# Fitting a helical minibinder to a DUF1573 protein

## The starting interface

The starting design was a helical minibinder of 94 residues, set against a DUF1573 domain-containing protein from Bacteroidota.

Target sequence: MNYKKIVFGGMLLLAAAFTSKAQVRADAPQELLQIKESHDFGAIRKGRPVTYAFSFQNTGSEPIKLENVAASCGCTTPVWSPAPIGPCQSGSITVGYNAAVEGPFEKSVTIIYNGGKTKTIYVKGMVEKPTPTLPPNSSVQLLKQSN

Starting binder sequence: SEILRKIKKKLKKLKEFLKKGPNKKQQFYSMFYVSNFHADLKEIVEENGSKKLKRLIKEAEKILEKTQEEKDPKEIIKLYIKIVEILIKIAENL

Predicted structure:
């Protein structure tokens, strides 16, 4: 006689256990190192290097220590500080691209931090063919126009 | 000329920083300036340079292109040192 009532009560407990929806509604873990994941330089001139400073924020409760920032080629050069970045503080990683080869590019930079955690960021754009007429403000124009 | 002497002096300093710059920021900015000086000297050489200087500027350009393929930091620095050595030679013969 109690089997049907036990099974019925078990179904009510399953419905009550469905209120563990709070576990299902839990937000994804907040990222410790918050950074823009890519930068598009757009169209750039061949042979004229470009740079972008990626600002990052520590949104966690422990310090961020950058252990390494590794480029995917010698055409891409990262600069960073080894000083730890405390909670709610910001740091930066500057990435340069030498624009030596025509055409579209997408280059990765891997950030290694806090005991081997990784984050990958990208720089991209389009290196255009050089034009014969460049703006006159280069050091070359000063040489041509000087005495 | 005075401008070419200033360019040579800056290129020699960039070479020193590439070899043993005091920090990674200085090495980074040295690579950036080497690339810009290559572009600047290329304009002069393409307009007014001898055949020898035109070959040298193309040689430096090919080394810049090789940086796409190199991942080893020590080898990358060697490539940029080679570039700056060529640029110094160009500036000395302009």
């Amino acid at each position: 006689m109690n089997y049907k009532k036990i099974v019925f009560g078990g179904m009510l407990l399953l419905a009550a256990a469905f209120t563990s929806k709070a576990q299902v509604r839990a937000d994804a873990p907040q990222e410790l190192l918050q950074i823009k994941e890519s930068h598009d330089f757009g169209a750039i001139r061949k042979g004229r290097p470009v740079t972008y400073a990626f600002s990052f924020q520590n949104t966690g409760s422990e310090p961020i220590k950058l252990e390494n920032v590794a480029a995917s080629c010698g055409c891409t050069t990262p600069v960073w500080s080894p000083a730890p970045i405390g909670p709610c503080q910001s740091g930066s990683i500057t990435v340069g691209y030498n624009a030596a080869v025509e055409g579209p590019f997408e280059k990765s930079v891997t950030i290694i931090y806090n005991g081997g955690k990784t984050k990958t960021i990208y720089v991209k754009g389009m290196v255009e063919k050089p034009t014969p007429t460049l703006p006159p403000n280069s050091s070359v124009q000063l040489l041509k126009q000087s005495n | 000329s005075e401008i070419l002497r200033k360019i040579k002096k800056k290129l020699k300093k960039l070479k020193e920083f590439l070899k043993k710059g005091p920090n990674k920021k200085q090495q980074f900015y040295s690579m950036f300036y080497v690339s810009n000086f290559h572009a600047d000297l290329k304009e002069i050489v393409e307009e007014n340079g001898s055949k020898k200087l035109k070959r040298l500027i193309k040689e430096a350009e090919k080394i810049l292109e090789k940086t796409q393929e190199e991942k080893d930091p020590k080898e990358i620095i060697k490539l940029y040192i080679k570039i700056v050595e060529i640029l110094i030679k160009i500036a000395e013969n302009l």

All structures and effects on binding described here came from computation, not experiment.

Helix 2 of the binder ran across the target. Its Phe28 lay against target Thr77, Val79 and Gly96, its Phe32 against target Pro49 and Thr51, and its Asp40 paired with target Arg48. Helices 3 and 4 and the loop between them met the target's cysteine loop, Ser72 to Cys75, and its nearby Asn98. A few binder residues also reached the target's C-terminal stretch.

Each round made substitutions in the template, the best design up to that point, and was judged against it.

## Helix 2 and the target's Arg48 loop

Round 1 made D40A in helix 2, and predicted binding was essentially unchanged. Aspartate had formed a salt bridge with target Arg48, hydrogen-bonded to target Ser139 and touched target Val140. Alanine kept none of this, and the binder settled a little differently. The salt bridge seemed dispensable, perhaps because water competes well for exposed charges. The template stayed as it was.

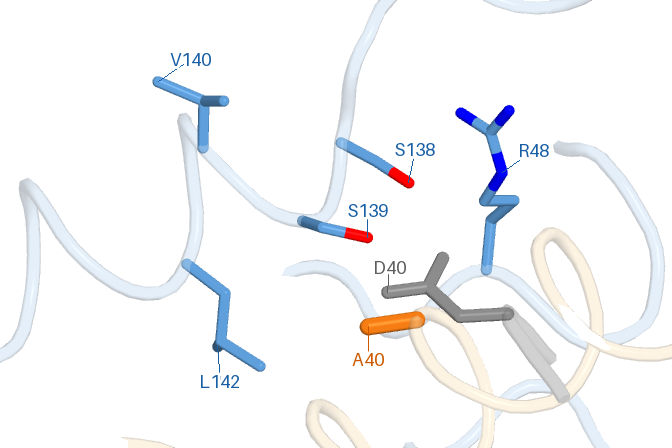
D40A beside target Arg48, Ser139 and Val140, with the old side chain gray, the new one orange and target residues blue. Only one of the repeated predictions is pictured each time, with dashes for its possible hydrogen bonds; the text goes by what most predictions agree on, which may be fewer bonds.

Round 2 combined F28S, S35Y, E43M and Q68W, which together were expected to reduce affinity sharply. No reliable binding arrangement emerged, so the new contacts could not be read. Serine removed the ring that had covered target Thr77, Val79 and Gly96, while large aromatics replaced binder Ser35, beside target Pro49, and binder Gln68, beside target Cys75 and Val101. Lost packing and crowding were both plausible causes, and the set was dropped.

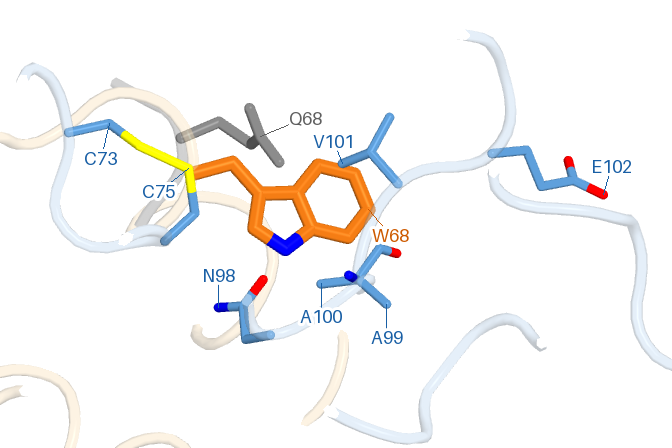
Q68W, with the variant laid onto the earlier design's pose, near target Cys75, Asn98 and Val101.

Round 3 paired S35Y with E43R, and predicted binding was much weaker. The tyrosine kept serine's contact with target Pro49 and added a hydrogen bond to target Asn98. The arginine only grazed target Thr133, where glutamate had rested against target Leu134. The binder moved, separating its Phe32 from target Thr51 and its Glu61 from target Lys46. Tyr35, shared with round 2, may have been too bulky, though it was never tested alone. Neither substitution was kept.

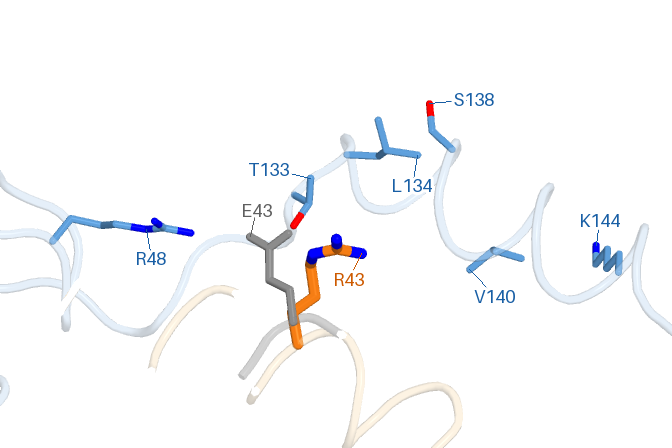
E43R near target Arg48, Thr133 and Leu134.

## The target's Thr77 strand and cysteine loop

In round 4, I7R, F28Y, A39G and E70D left predicted affinity about level. In a shifted complex, binder Tyr28 hydrogen-bonded to the backbone of target Ala71 and lay against target Thr77, Pro78 and Trp80. Binder Arg7 made no lasting contact, Gly39 only skimmed target Arg48, and Asp70 lost the backbone hydrogen bond to target Gly74. Gains and losses may have cancelled, and the template was retained.

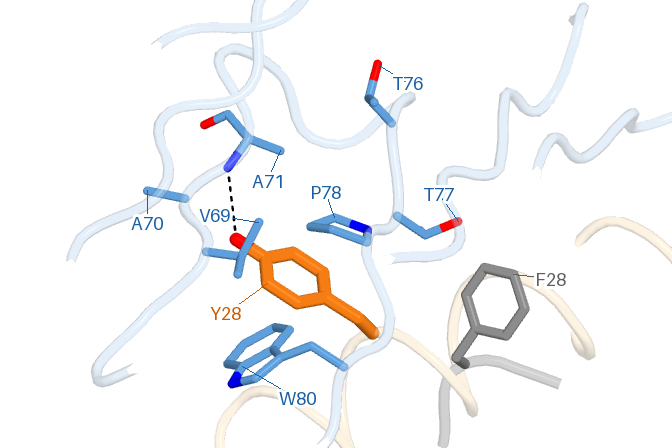
F28Y among target Ala71, Thr77, Pro78 and Trp80.

Round 5 tried T67H in helix 3, with no appreciable change in predicted binding. Histidine lost threonine's hydrogen bond to target Asn98 but preserved the backbone hydrogen bonds to target Gly74 and Cys75. As the binder shifted, its Met31 gained contacts and its Phe32 lost some. Position 67 apparently worked mainly through its backbone, and threonine stayed.

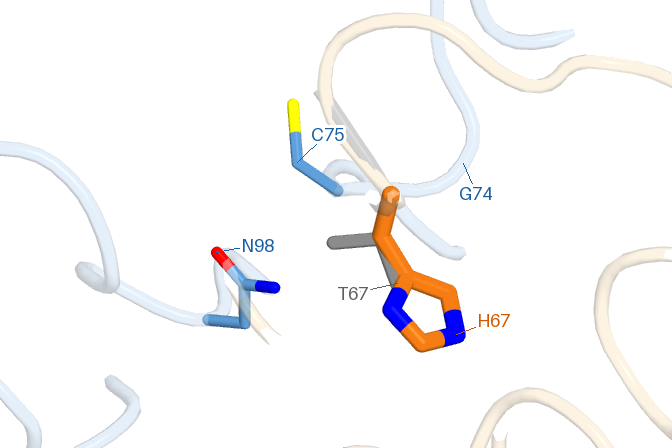
T67H beside target Gly74, Cys75 and Asn98.

K25F, in round 6, was expected to leave affinity much the same. Near the start of helix 2, lysine had touched target Val79, whereas phenylalanine lay along target Trp80, Ser81 and Pro82. Such surfaces can suit an aromatic ring, but the binder also moved and its Gln68 lost its hold on target Cys75 and Lys107. The substitution was not adopted.

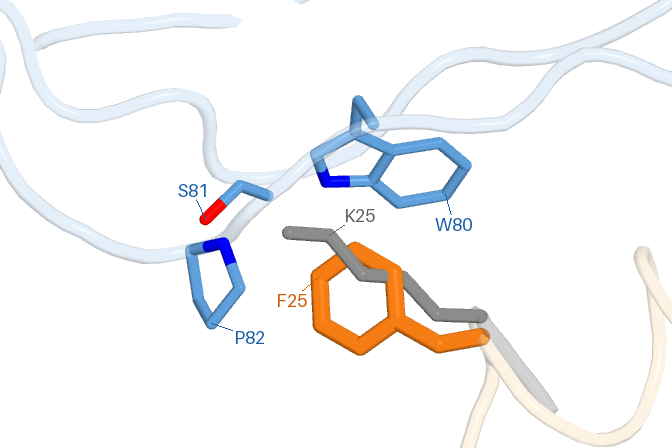
K25F near target Trp80, Ser81 and Pro82, with the old binder laid onto the new pose.

## The interface rim and the loop contacts

Round 7 introduced E43F and I44V at the far end of helix 2, and predicted binding held steady. Phenylalanine gave up the contact with target Leu134 and only brushed target Val140 and Lys144, while valine touched target Val140 as isoleucine had. The target's C-terminal stretch seemed to offer the ring no useful pocket. Both were set aside.

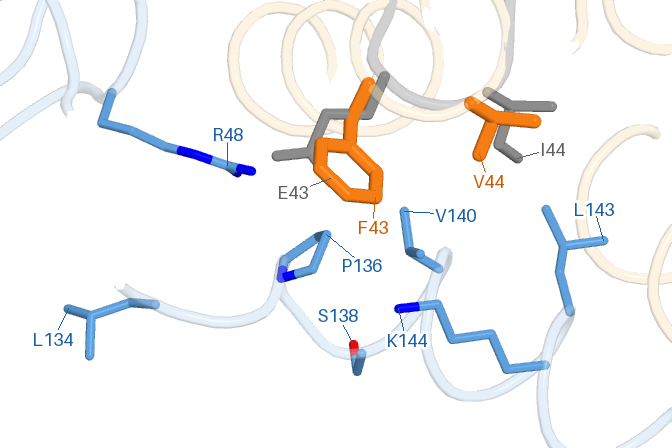
E43F and I44V near target Leu134, Val140 and Lys144.

With D40Q and K71Y in round 8, expected affinity again hardly moved. Glutamine abandoned aspartate's contacts, including the salt bridge to target Arg48. In the binder's loop, tyrosine touched target Cys73 as well as Ser72, which lysine had already reached. The result supported the view that the charge at position 40 was optional, and the template was unaltered.

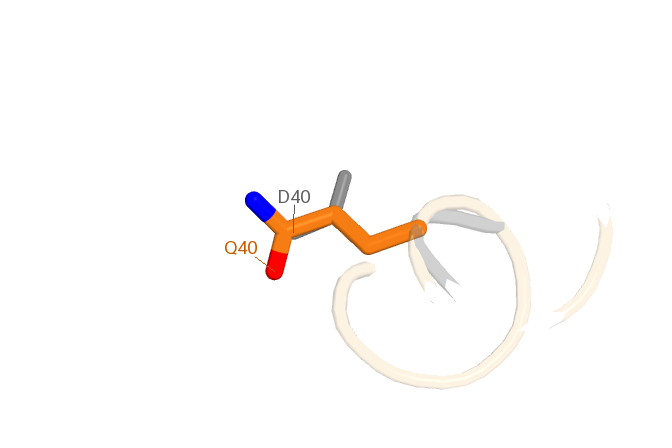
D40Q, with the old binder laid onto the new pose and no target residue close enough to be drawn.

Round 9 made F28V, N36W, K71S and Y80S, and predicted binding fell steeply. Valine reached only target Thr77, a fraction of what phenylalanine had covered. Tryptophan lay against target Arg48 and Pro49 without asparagine's hydrogen bond, and binder Ser71 scarcely met the target. Binder Ser80 lost tyrosine's hydrogen bonds to target Gly74 and Asn98. Removing both aromatic side chains was a likely cause, although no substitution could be singled out. All were discarded.

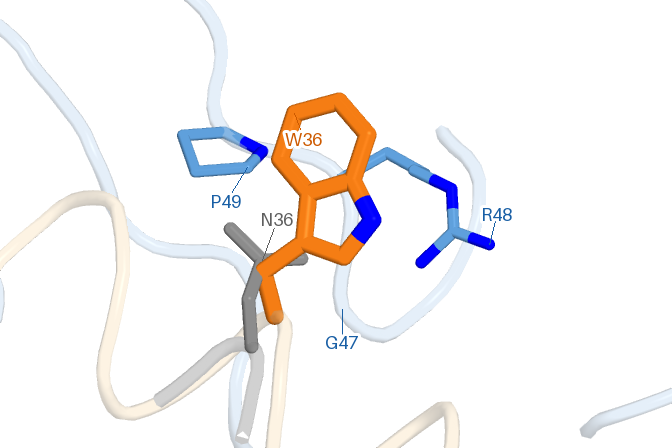
N36W beside target Gly47, Arg48 and Pro49.

Round 10 tested E43K alone, and predicted affinity was comparable to the template's. Lysine lost the contact with target Leu134 and found no stable partner, so it was not kept. Tolerance of this charge reversal suggested that Tyr35, more than Arg43, had been the difficulty in round 3.

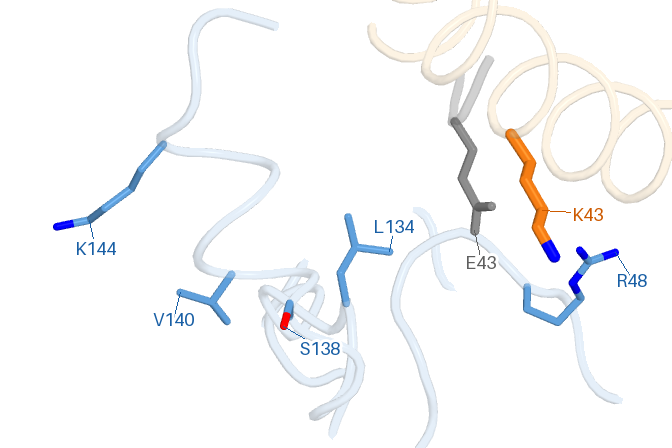
E43K near target Arg48, Leu134 and Lys144.

## The surface around the target's Trp80

Round 11 made K25M, with little effect on predicted binding. As the binder repositioned, methionine traded lysine's contact with target Val79 for target Trp80 and Pro82. As in round 6, a more hydrophobic residue here brought no evident benefit, and the template stood.

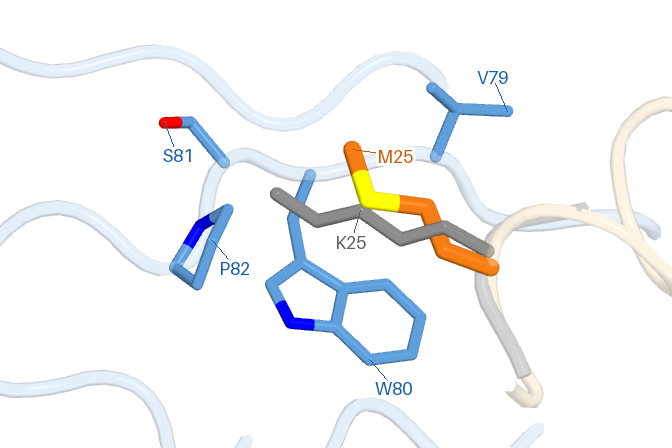
K25M near target Val79, Trp80 and Pro82, with the old binder laid onto the new pose.

In round 12, F28Y on its own was expected to enhance affinity. The ring kept its contact with target Thr77 but exchanged target Val79 and Gly96 for Pro78 and Trp80, and the shift brought binder Met31 against target Thr77. Aromatic rings sit well against proline and tryptophan, which may explain the gain. The accompanying substitutions in round 4 had probably masked it. This design became the template.

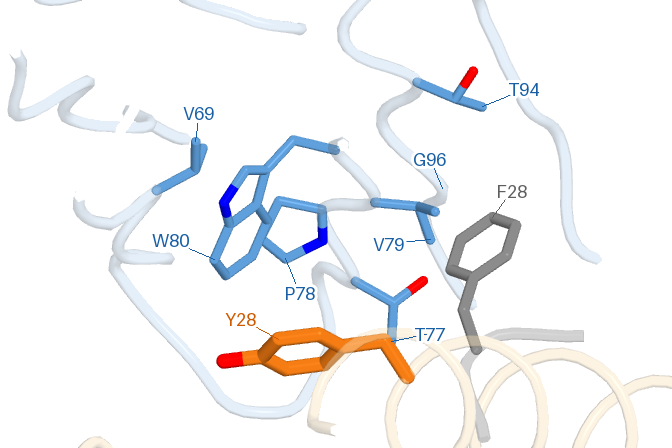
F28Y among target Thr77, Pro78, Val79 and Trp80.

## Helix 2 and the helices facing the cysteine loop

Round 13 added Y29K and I76S, and predicted binding was stronger. Lysine touched target Val79 just as tyrosine had, while serine in helix 4 largely withdrew from target Gly74. Binder Phe32 gained target Val50, and binder Gln68 gained a hydrogen bond to target Asn98. The substituted residues' own contacts did not explain the gain, though reduced bulk may have let their neighbors settle. Both were carried forward.

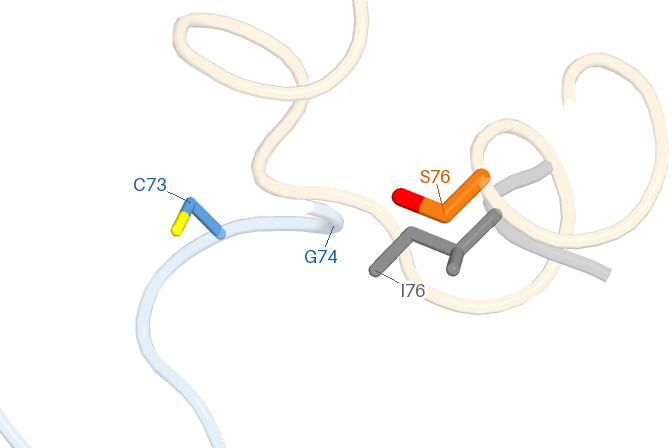
I76S beside target Cys73 and Gly74.

Round 14 brought K25S, N36V, H38Y and Q68A, a combination expected to enhance affinity. Binder Ser25 left target Val79 to rest against target Trp80 and hydrogen-bond to its backbone. Binder Val36 kept the contact with target Pro49, and Tyr38 only grazed target Gly47. Alanine gave up glutamine's hydrogen bonds to target Tyr97 and Asn98 but still touched target Cys75. Meanwhile binder Lys24 reached target Trp80, and binder Leu64 reached target Asn98 and Ala100. Smaller side chains may have allowed a closer fit, but the credit belonged to the group, which entered the template together.

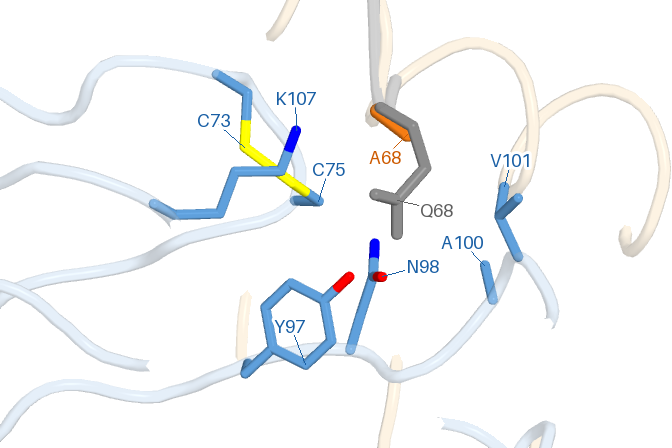
Q68A near target Cys75, Tyr97, Asn98 and Val101.

## Aromatic and polar contacts across the site

After S25V, F32Y, L64H and E70Q in round 15, predicted binding remained about the same. Valine touched target Val79 and Trp80 but lacked serine's hydrogen bond. Binder Tyr32 kept most of phenylalanine's contacts, losing target Val50. Binder His64 added a hydrogen bond to target Asn98, and Gln70 preserved the backbone bond to target Gly74. These exchanges appeared roughly balanced and were not adopted.

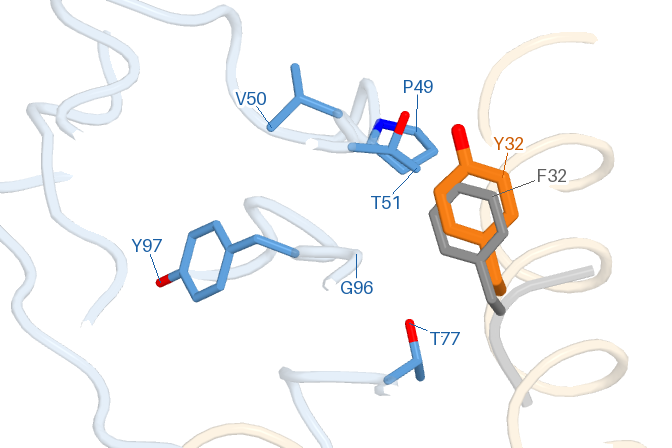
F32Y among target Pro49, Val50, Thr51 and Gly96.

Round 16 made Y28P, D40E, E43A and Y80F, and predicted binding was weaker. In this template, binder Tyr28 also hydrogen-bonded to the backbone of target Ala71. Proline, which tends to disrupt helices, lost that bond and the contact with target Trp80. Binder Glu40 lost the salt bridge to target Arg48, and Ala43 lost those that Glu43 by then made to target Arg45 and Arg48. Binder Phe80 touched target Gly74 but had no hydroxyl to bond with it or with target Asn98. Losing Tyr28 was a plausible contributor, though the effects could not be separated, and the set was dropped.

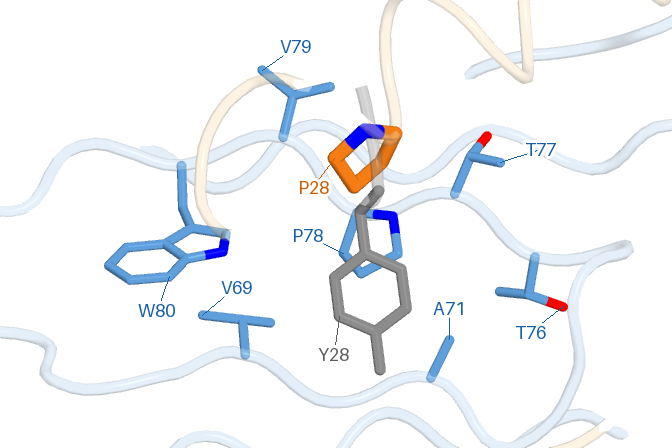
Y28P near target Ala71, Thr77, Pro78 and Trp80.

## The final interface

The best design overall was the template from round 14, carrying K25S, F28Y, Y29K, N36V, H38Y, Q68A and I76S. Its predicted binding was much stronger than that of the start, and its interface was modelled with confidence.

Final binder sequence: SEILRKIKKKLKKLKEFLKKGPNKSQQYKSMFYVSVFYADLKEIVEENGSKKLKRLIKEAEKILEKTAEEKDPKESIKLYIKIVEILIKIAENL

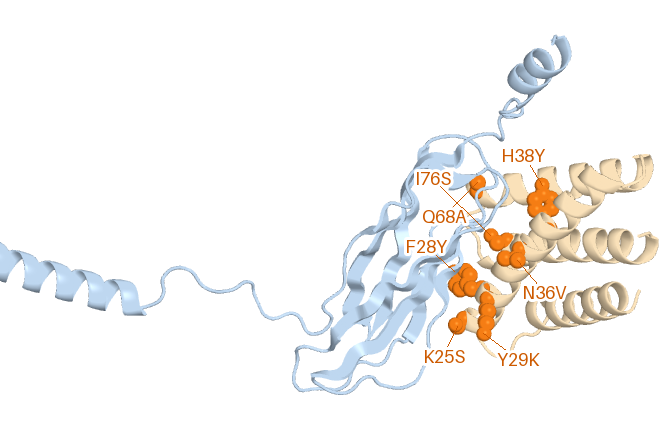
The whole final complex, with the target pale blue, the binder pale orange and side chains that differ from the start as orange spheres.

The predictions favored an aromatic residue at binder position 28, preferably tyrosine, against target Thr77, Pro78 and Trp80. This was the only gain traced to a single substitution. A second ring at binder position 32 covered target Pro49, Thr51 and Gly96. Binder positions 67 and 70 held the target's cysteine loop through backbone hydrogen bonds, supported by binder Tyr80 bonding to target Gly74 and Asn98.

Around these contacts, the favored design had small side chains at binder positions 25, 68 and 76, with lysine at 29 and valine at 36, although each arrived alongside other changes. The charges at binder positions 40 and 43 seemed optional in the starting design, and extra hydrophobic surface at 25 or 43 brought no predicted gain. With the caution that all were tested in combinations, the predictions argued against removing the ring at position 28, replacing binder Tyr80, or placing bulky aromatics at 35, 36 or 68.